The starting design was a 94-residue helical minibinder that lay against the strands and adjoining loops of its target, a thioesterase domain-containing protein from Paenibacillaceae. All structures and binding outcomes described here were computational predictions rather than measurements.

Target sequence: MNMPLDWEAYAQKLEQSVRGTFWEELGAKLVSLSEDKVMISLEAEDRHLNHIGILHGGVHASLLDNVMGLAAMIARPNDRIVTTNLNVHYVAPLKKGTNYAVGEVLHLSRKIVTTQGRLYSEEGGVGSFGTGSYRLI

Starting design: SLTLEERILLMYKNPRLEEGEGGRLELVFEHEGEEFVVDLSEIIAEMAALFDDDDDDDDEAARRARRRERDERILVRLHARAERAIAADRARRQ

Backbone model:
């Protein structure tokens, strides 16, 4: 286990760095960070829904890519990374309100970080899960 | 890898796990100079009712996966309750 970090300070720095980006437009918020796991939240509103009134599949993918990408960035803090693969499996609808994505690193190689993630309702039910690959550039 | 307790304690400022009334487990933490309390025993009991991890399966890998999912769901519910408590306090101060 690594020494505790000041995650509050790191979270503030992260939120400042994402101002004006897709993260801010999506409305995601950082919930917690550790060396191997990241949690983010989204307060889903009407703009996040598809035509049948459930969370848009693209929003699922966006949350999973963001949370898994953060996990990869934390595992490789001195490198720049880009998404090279994103797979999403939709298992249950999610609704307006707060939803949570959790991401973690599965494997580190020299140039690739392999991750997995899950997107939950605030009641803890799984809406989707997936994997992501992130390449150092 | 971190235990559930370690992950809970990393999510909050000045956190501690305490025994409250009736032996209930509580998370106490600080947010913006104020102290908040969340009842963990209710969340854990709810998750225990959803997961049977003591005799379903001889496969150790499957048991570990179910515990990991249970722990993640506990963390999600804990954070949701903590956020509601913070939001309610903020509304009262307005």
């Amino acid at each position: 286990m690594n020494m505790p970090l000041d995650w509050e300070a790191y979270a503030q720095k992260l939120e400042q760095s994402v101002r004006g980006t897709f993260w801010e437009e999506l409305g995601a918020k950082l919930v917690s960070l550790s060396e191997d796991k990241v949690m983010i939240s989204l307060e889903a509103e009407d703009r996040h829904l598809n035509h049948i009134g459930i969370l848009h599949g693209g929003v699922h993918a966006s949350l999973l890519d963001n949370v898994m990408g953060l996990a990869a960035m934390i595992a490789r803090p001195n490198d720049r990374i880009v998404t090279t693969n994103l797979n999403v499996h939709y298992v249950a609808p999610l609704k307006k309100g707060t939803n949570y994505a959790v991401g973690e690193v599965l494997h580190l190689s020299r140039k690739i970080v392999t991750t997995q993630g899950r997107l939950y309702s605030e009641e803890g039910g799984v809406g989707s899960f997936g994997t992501g690959s992130y390449r150092l550039i | 890898s971190l235990t559930l307790e370690e992950r809970i304690l990393l999510m909050y400022k000045n956190p501690r796990l305490e025994e409250g009334e009736g032996g209930r487990l509580e998370l106490v933490f600080e947010h913006e100079g104020e102290e908040f309390v969340v009842d963990l025993s209710e969340i854990i009991a709810e998750m225990a009712a959803l997961f049977d991890d003591d005799d379903d399966d001889d496969d150790e890998a499957a048991r570990r996966a179910r515990r990991r999912e249970r722990d993640e769901r506990i963390l999600v519910r804990l954070h949701a309750r903590a956020e509601r408590a913070i939001a309610a306090d903020r509304a009262r101060r307005q």

The binder's third helix supplied most of the interface. Its Glu72 formed salt bridges with target Lys37 and Arg118, while Arg73 and Arg77 hydrogen-bonded to the backbone of target Gly124 and Glu123, respectively. Further along, Val76, His79 and Ala80 gathered around target Tyr100. From the first helix, Arg7 rested against target Lys37 despite their shared charge.

## Variant 1: Ser1Asp and Leu10Lys

Ser1Asp with Leu10Lys was predicted to be neutral, and the starting design remained the running best. The binder's first residue exchanged a glancing contact with target Asp36 for one with target Glu35, and position 10, in the first helix, only grazed target Trp7 with either side chain. Binder Glu72 lost its salt bridge to target Lys37 without evident net cost.

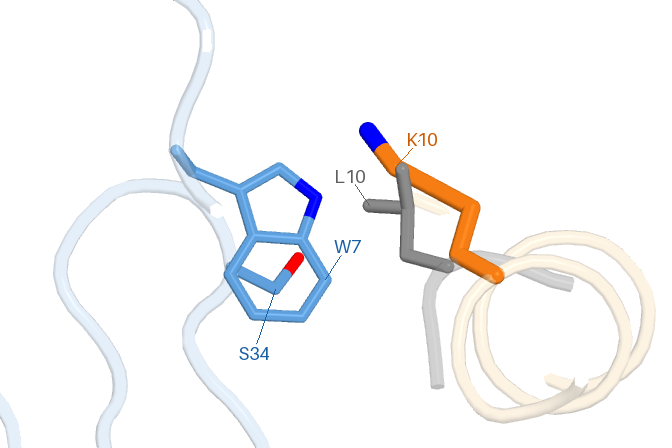
Leu10Lys is shown near target Trp7 and Ser34, with the old side chain in gray, the new one in orange and target residues in blue. Dashes in these pictures mark polar contacts in a single prediction; the description keeps to bonds found in a majority of the models.

## Variant 2: Thr3Ser and Met47Glu

Together, Thr3Ser and Met47Glu were expected to enhance affinity, and both were carried forward. Neither position 3, in the N-terminal loop, nor position 47, in the second helix, touched the target consistently before or after. Binder Arg73 lost its hydrogen bond to target Gly124, so the contacts did not explain the gain.

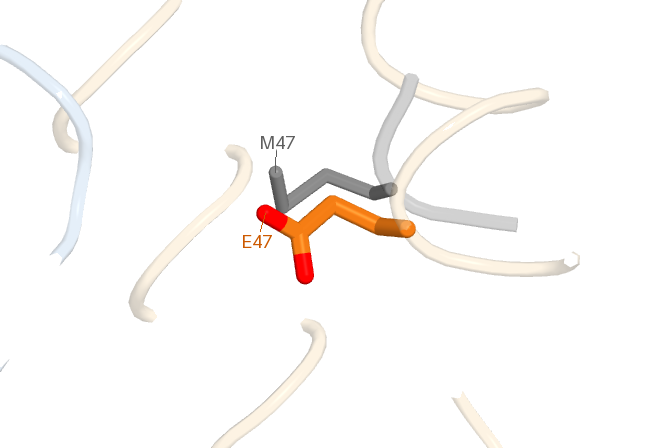
Met47Glu is shown with no target residue close enough to draw.

## Variant 3: Val76Leu and Glu83Asp

The combination of Val76Leu and Glu83Asp, both in the third helix, was predicted to be strongly deleterious. The variant could not be placed reliably on the target. Val76 had nestled among target Tyr100, Tyr120 and Glu122, whereas Glu83 had only brushed that first tyrosine. A longer leucine may have overfilled a snug site, although the mutations were not tested separately.

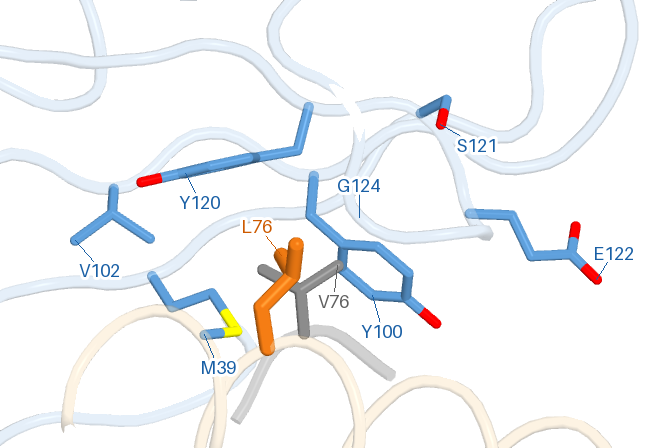
Val76Leu is shown among target Met39, Tyr100, Tyr120 and Glu122.

## Variant 4: Val76Ile and Arg84Met

Reduced affinity was expected from Val76Ile with Arg84Met. No dependable binding geometry emerged. Isoleucine retained valine's branching but added a carbon beside the target's tyrosines, again suggesting limited room. However, methionine also removed a positive charge from the third helix, where Arg84 had lightly touched target Glu122.

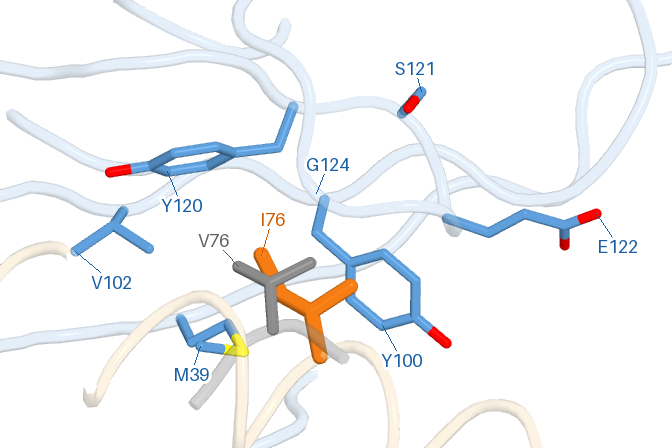
Val76Ile is shown with target Tyr100, Val102, Tyr120 and Glu122.

## Variant 5: Arg73His and Ala80Arg

Arg73His and Ala80Arg were jointly expected to reduce affinity sharply. The binder's position became uncertain. Arg73 had lain against target Tyr120 and Gly124, and Ala80 against target Tyr100 and Glu122. Histidine may have lacked the reach needed at the first site, or arginine may have been too bulky for the second.

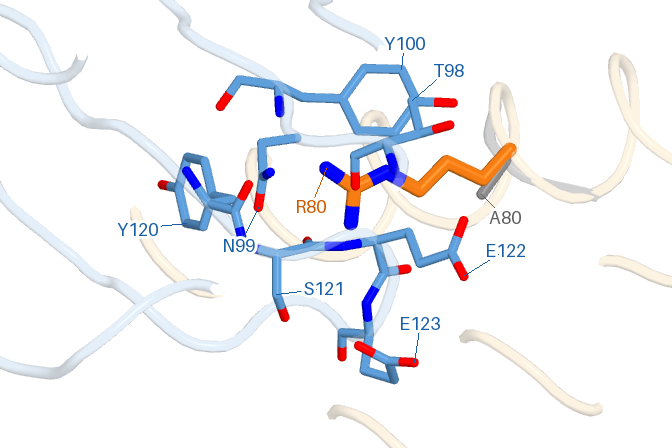
Ala80Arg is shown near target Tyr100 and Glu122, with the variant laid onto the earlier design's pose.

## Variant 6: His79Ile and Ala80Val

A strongly deleterious effect was predicted for His79Ile with Ala80Val. The new contacts could not be assigned with confidence. His79 had touched target Val31 and Tyr100, so both mutations altered neighbours of the same target ring. Side chains that branch close to the backbone might have fitted poorly there or destabilized the helix.

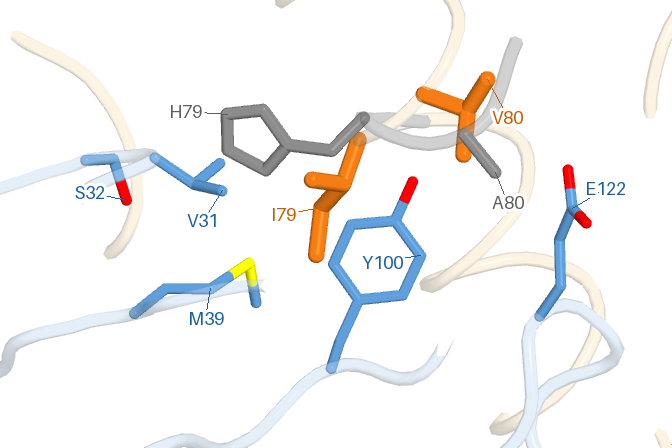
His79Ile and Ala80Val are shown beside target Val31, Tyr100 and Glu122.

## Variant 7: Met11His and Val76Ile

Pairing Met11His with Val76Ile was predicted to be deleterious. The complex had no well-defined arrangement. Met11, in the first helix, had rested on target Ser32, and a polar ring may have suited that contact less well. The recurring loss with Ile76 was consistent with crowding at target Tyr100 and Tyr120, without isolating that cause.

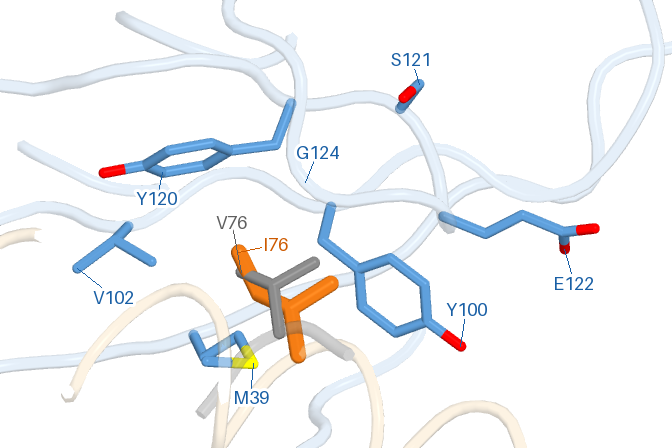
Val76Ile is shown facing target Met39, Tyr100 and Tyr120.

## Variant 8: Leu2Asn

Leu2Asn was expected to leave affinity essentially unchanged and was not retained. In the N-terminal loop, leucine had skimmed target Asp36, and the polar asparagine made an equally marginal contact with target Ser34.

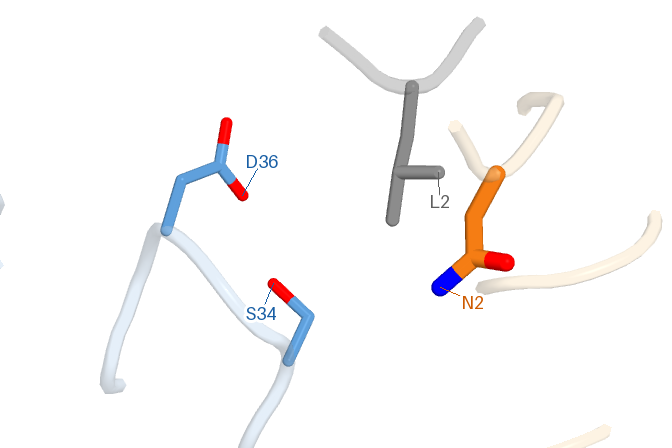
Leu2Asn is shown near target Ser34 and Asp36.

## Variant 9: Leu2Tyr and Met11Leu

The prediction for Leu2Tyr with Met11Leu was neutral, leaving the running best in place. The larger tyrosine settled against target Met3, Ser34 and Glu35, while Leu11 preserved methionine's contact with target Ser32. Extra packing at this edge thus brought no apparent net advantage.

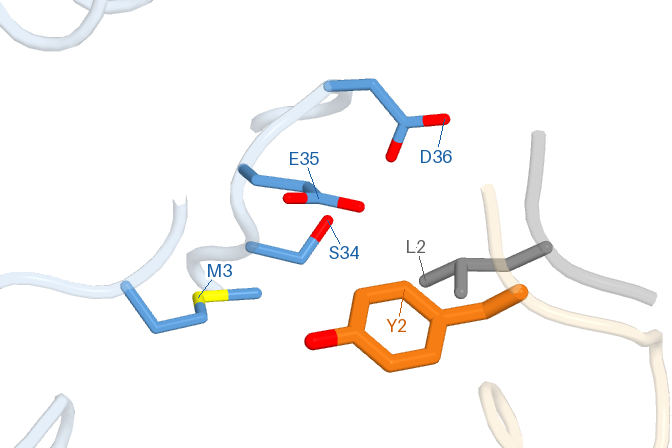
Leu2Tyr is shown with target Met3, Ser34, Glu35 and Asp36.

## Variant 10: Glu72Asp

Glu72Asp was expected to enhance affinity greatly, and this variant became the running best. Besides its salt bridges, glutamate had contacted target Val102 and hydrogen-bonded to target Tyr120, but it had also approached the negatively charged target Glu104. Aspartate, one methylene shorter, kept the bridge to target Lys37 and some packing on target Tyr120 while withdrawing from the rest. Relief of repulsion plausibly outweighed the lost interactions, even though binder Arg68 now sat near the like charge of target Lys37.

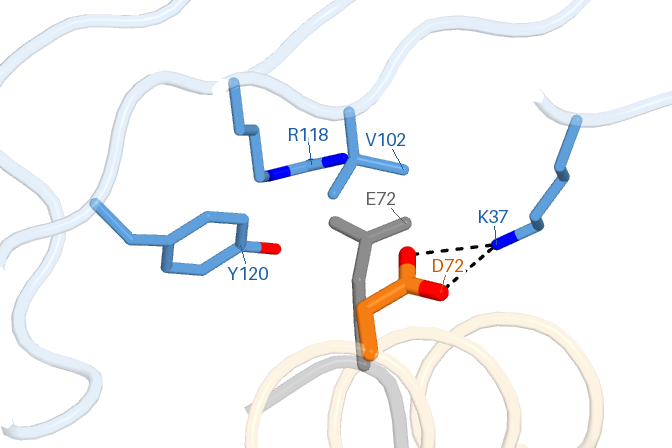
Glu72Asp is shown among target Lys37, Val102, Arg118 and Tyr120.

## Variant 11: Glu69Gln and Ala80Arg

A large reduction in affinity was expected when Glu69Gln accompanied Ala80Arg. The binder was left without a credible placement. Glu69, in the third helix, had formed a salt bridge with target Arg118 that uncharged glutamine could not reproduce. Arg80 may also have crowded target Tyr100, so either mutation could have been responsible.

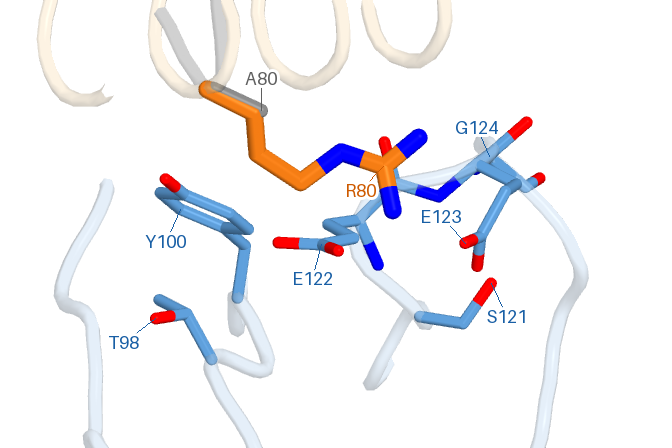
Ala80Arg is shown by target Tyr100 and Glu122, with the variant superimposed on the earlier design's pose.

## Variant 12: Tyr12Phe and Ala62Arg

Tyr12Phe with Ala62Arg was predicted to be beneficial, and both entered the running best. Position 12, in a loop, and position 62, in the third helix, made no persistent target contact in either form. Binder Met11 gained packing against target Val31, which suggested an indirect adjustment that could not be traced to either mutation alone.

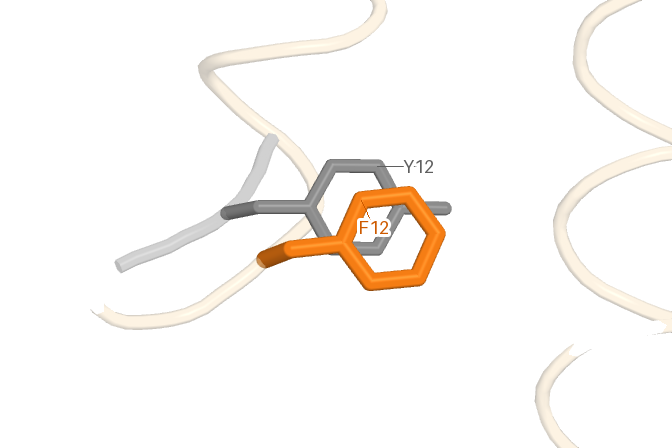
Tyr12Phe is shown with no target residue within drawing distance.

## Variant 13: Leu2Gln and Asp72Gly

Combining Leu2Gln with Asp72Gly was predicted to be highly deleterious. How this variant would sit remained unresolved. In the running best, Leu2 lay against target Asp36 and hydrogen-bonded to it through the backbone, a bond glutamine could in principle retain. Glycine at 72, by contrast, necessarily removed the carboxylate that paired with target Lys37.

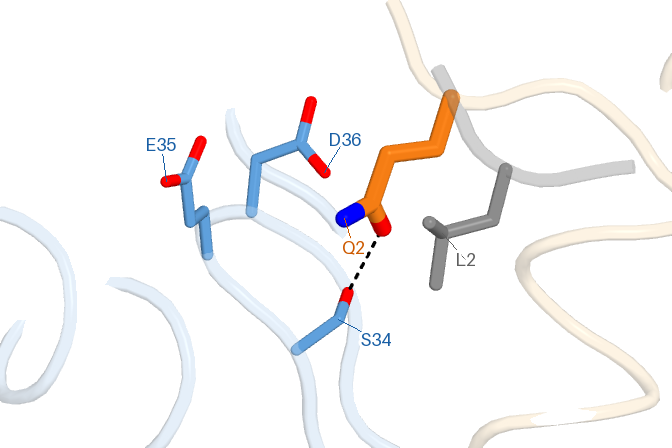
Leu2Gln is shown beside target Ser34, Glu35 and Asp36.

## Variant 14: Glu47Met and Asp72Glu

The reversions Glu47Met and Asp72Glu were expected to reduce affinity substantially. Position 47 still made no stable target contact. Glu72 regained its interactions with target Val102, Arg118 and Tyr120, but again approached target Glu104 and lacked the bridge to target Lys37. Binder Leu2 and Arg68 both lost their hold on target Asp36, and new contacts from binder Leu2, Leu10 and Arg73 apparently did not compensate.

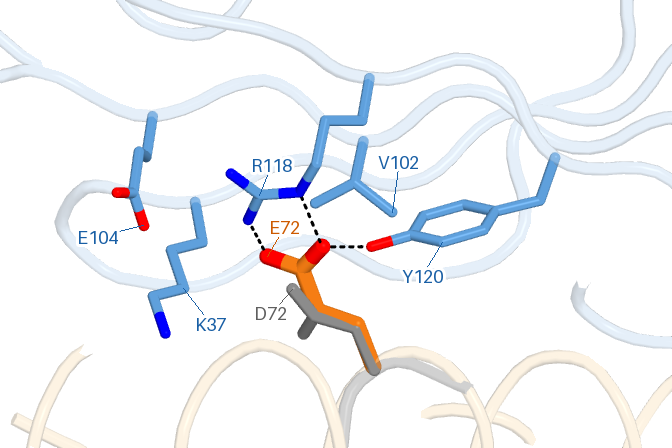
Asp72Glu is shown with target Lys37, Glu104, Arg118 and Tyr120.

## Variant 15: Leu75Ile

Leu75Ile was predicted to be deleterious. This third-helix mutation turned a slight touch on target Met39 into fuller packing. Binder Ser1 and Met11 also gained contacts, but Leu2 shifted from target Asp36 to target Ser34 and lost its backbone hydrogen bond. That shift, or isoleucine's lower helix propensity, may have accounted for the loss.

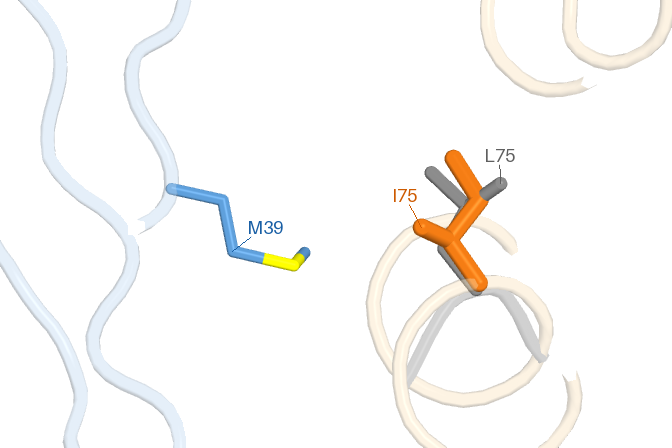
Leu75Ile is shown next to target Met39.

## Variant 16: Asp72Gly

On its own, Asp72Gly was expected to reduce affinity severely. No reliable complex was obtained, so the result of variant 13 did not require Leu2Gln. Loss of the salt bridge to target Lys37 was a likely cause, perhaps compounded by glycine's tendency to loosen helices.

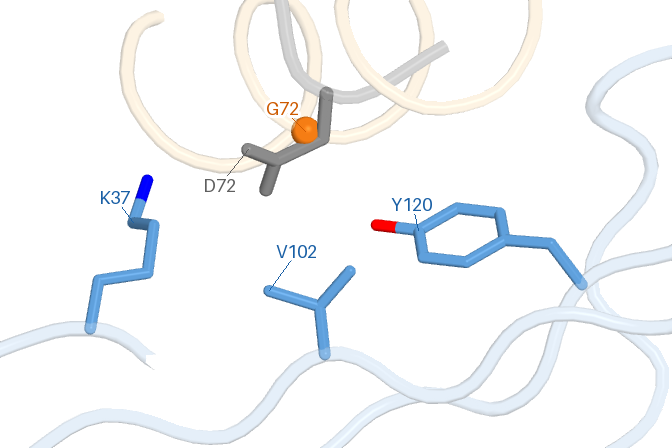
Asp72Gly is shown near target Lys37, Val102 and Tyr120.

## Variant 17: Asp72Glu

Asp72Glu alone was predicted to be deleterious. Glutamate bridged both target Lys37 and Arg118, yet returned to the vicinity of target Glu104, supporting the repulsion argument. Target Asp36 gained a salt bridge with binder Arg7 but lost its contacts with binder Leu2 and Arg68. The decline was milder than in variant 14, suggesting that binder Glu47 helped indirectly.

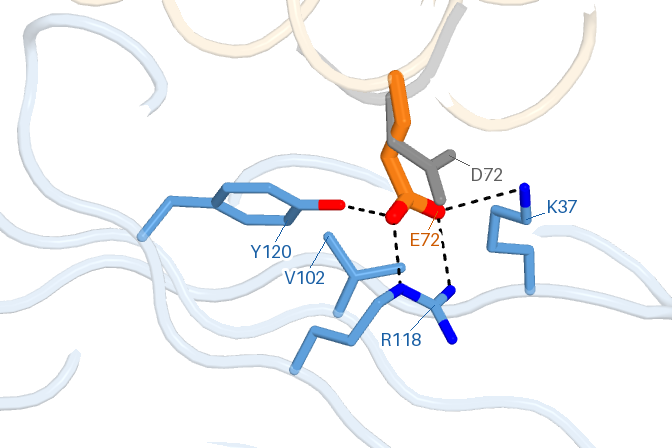
Asp72Glu is shown against target Lys37, Val102, Arg118 and Tyr120.

## Variant 18: Asn14Gly

No appreciable change in affinity was expected from Asn14Gly, and it was not kept. Neither residue at this loop position engaged the target steadily, consistent with a dispensable side chain.

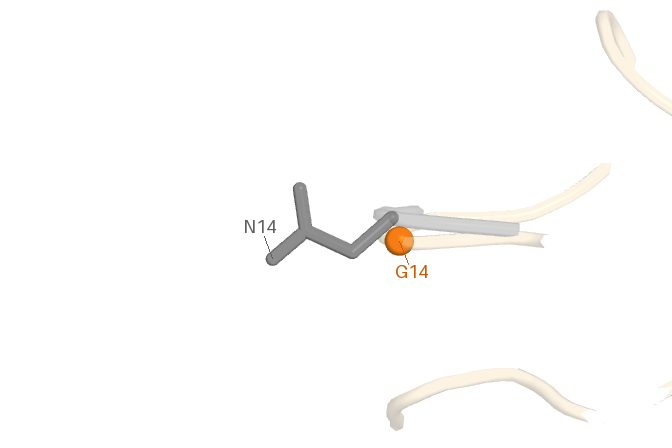
Asn14Gly is shown without target residues, as none lay close enough.

## The final design and the target's preferences

The best design overall was variant 12, which carried Thr3Ser, Tyr12Phe, Met47Glu, Ala62Arg and Glu72Asp. It had a confidently modelled interface and was predicted to bind far better than the starting design.

Final design: SLSLEERILLMFKNPRLEEGEGGRLELVFEHEGEEFVVDLSEIIAEEAALFDDDDDDDDEARRRARRRERDDRILVRLHARAERAIAADRARRQ

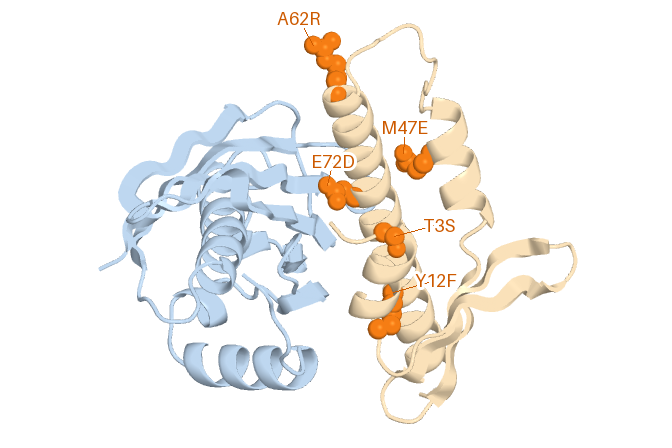
The final complex is shown with the target in pale blue, the binder in pale orange and the side chains that differ from the start as orange spheres.

The predictions favored a binder whose third helix presented compact side chains to the target surface around Tyr100 and Tyr120: valine at 76 and alanine at 80, flanked by Arg73 and His79. Every variant that enlarged position 76 or 80 fared worse, although each carried a second mutation. The clearest preference was for a short acidic side chain at 72, able to pair with target Lys37 while staying clear of target Glu104.

Complementary charges surrounded this core in the final model, with binder Arg68 bridging target Asp36 and Glu104, binder Glu69 meeting target Arg118, and binder Arg84 meeting target Glu122. Binder Leu2 and Met11 added peripheral contacts at positions that had tolerated some substitution. The predictions argued against glutamate or glycine at 72, isoleucine at 75 and extra bulk beside the target's tyrosines, and they did not reward additional contacts for their own sake.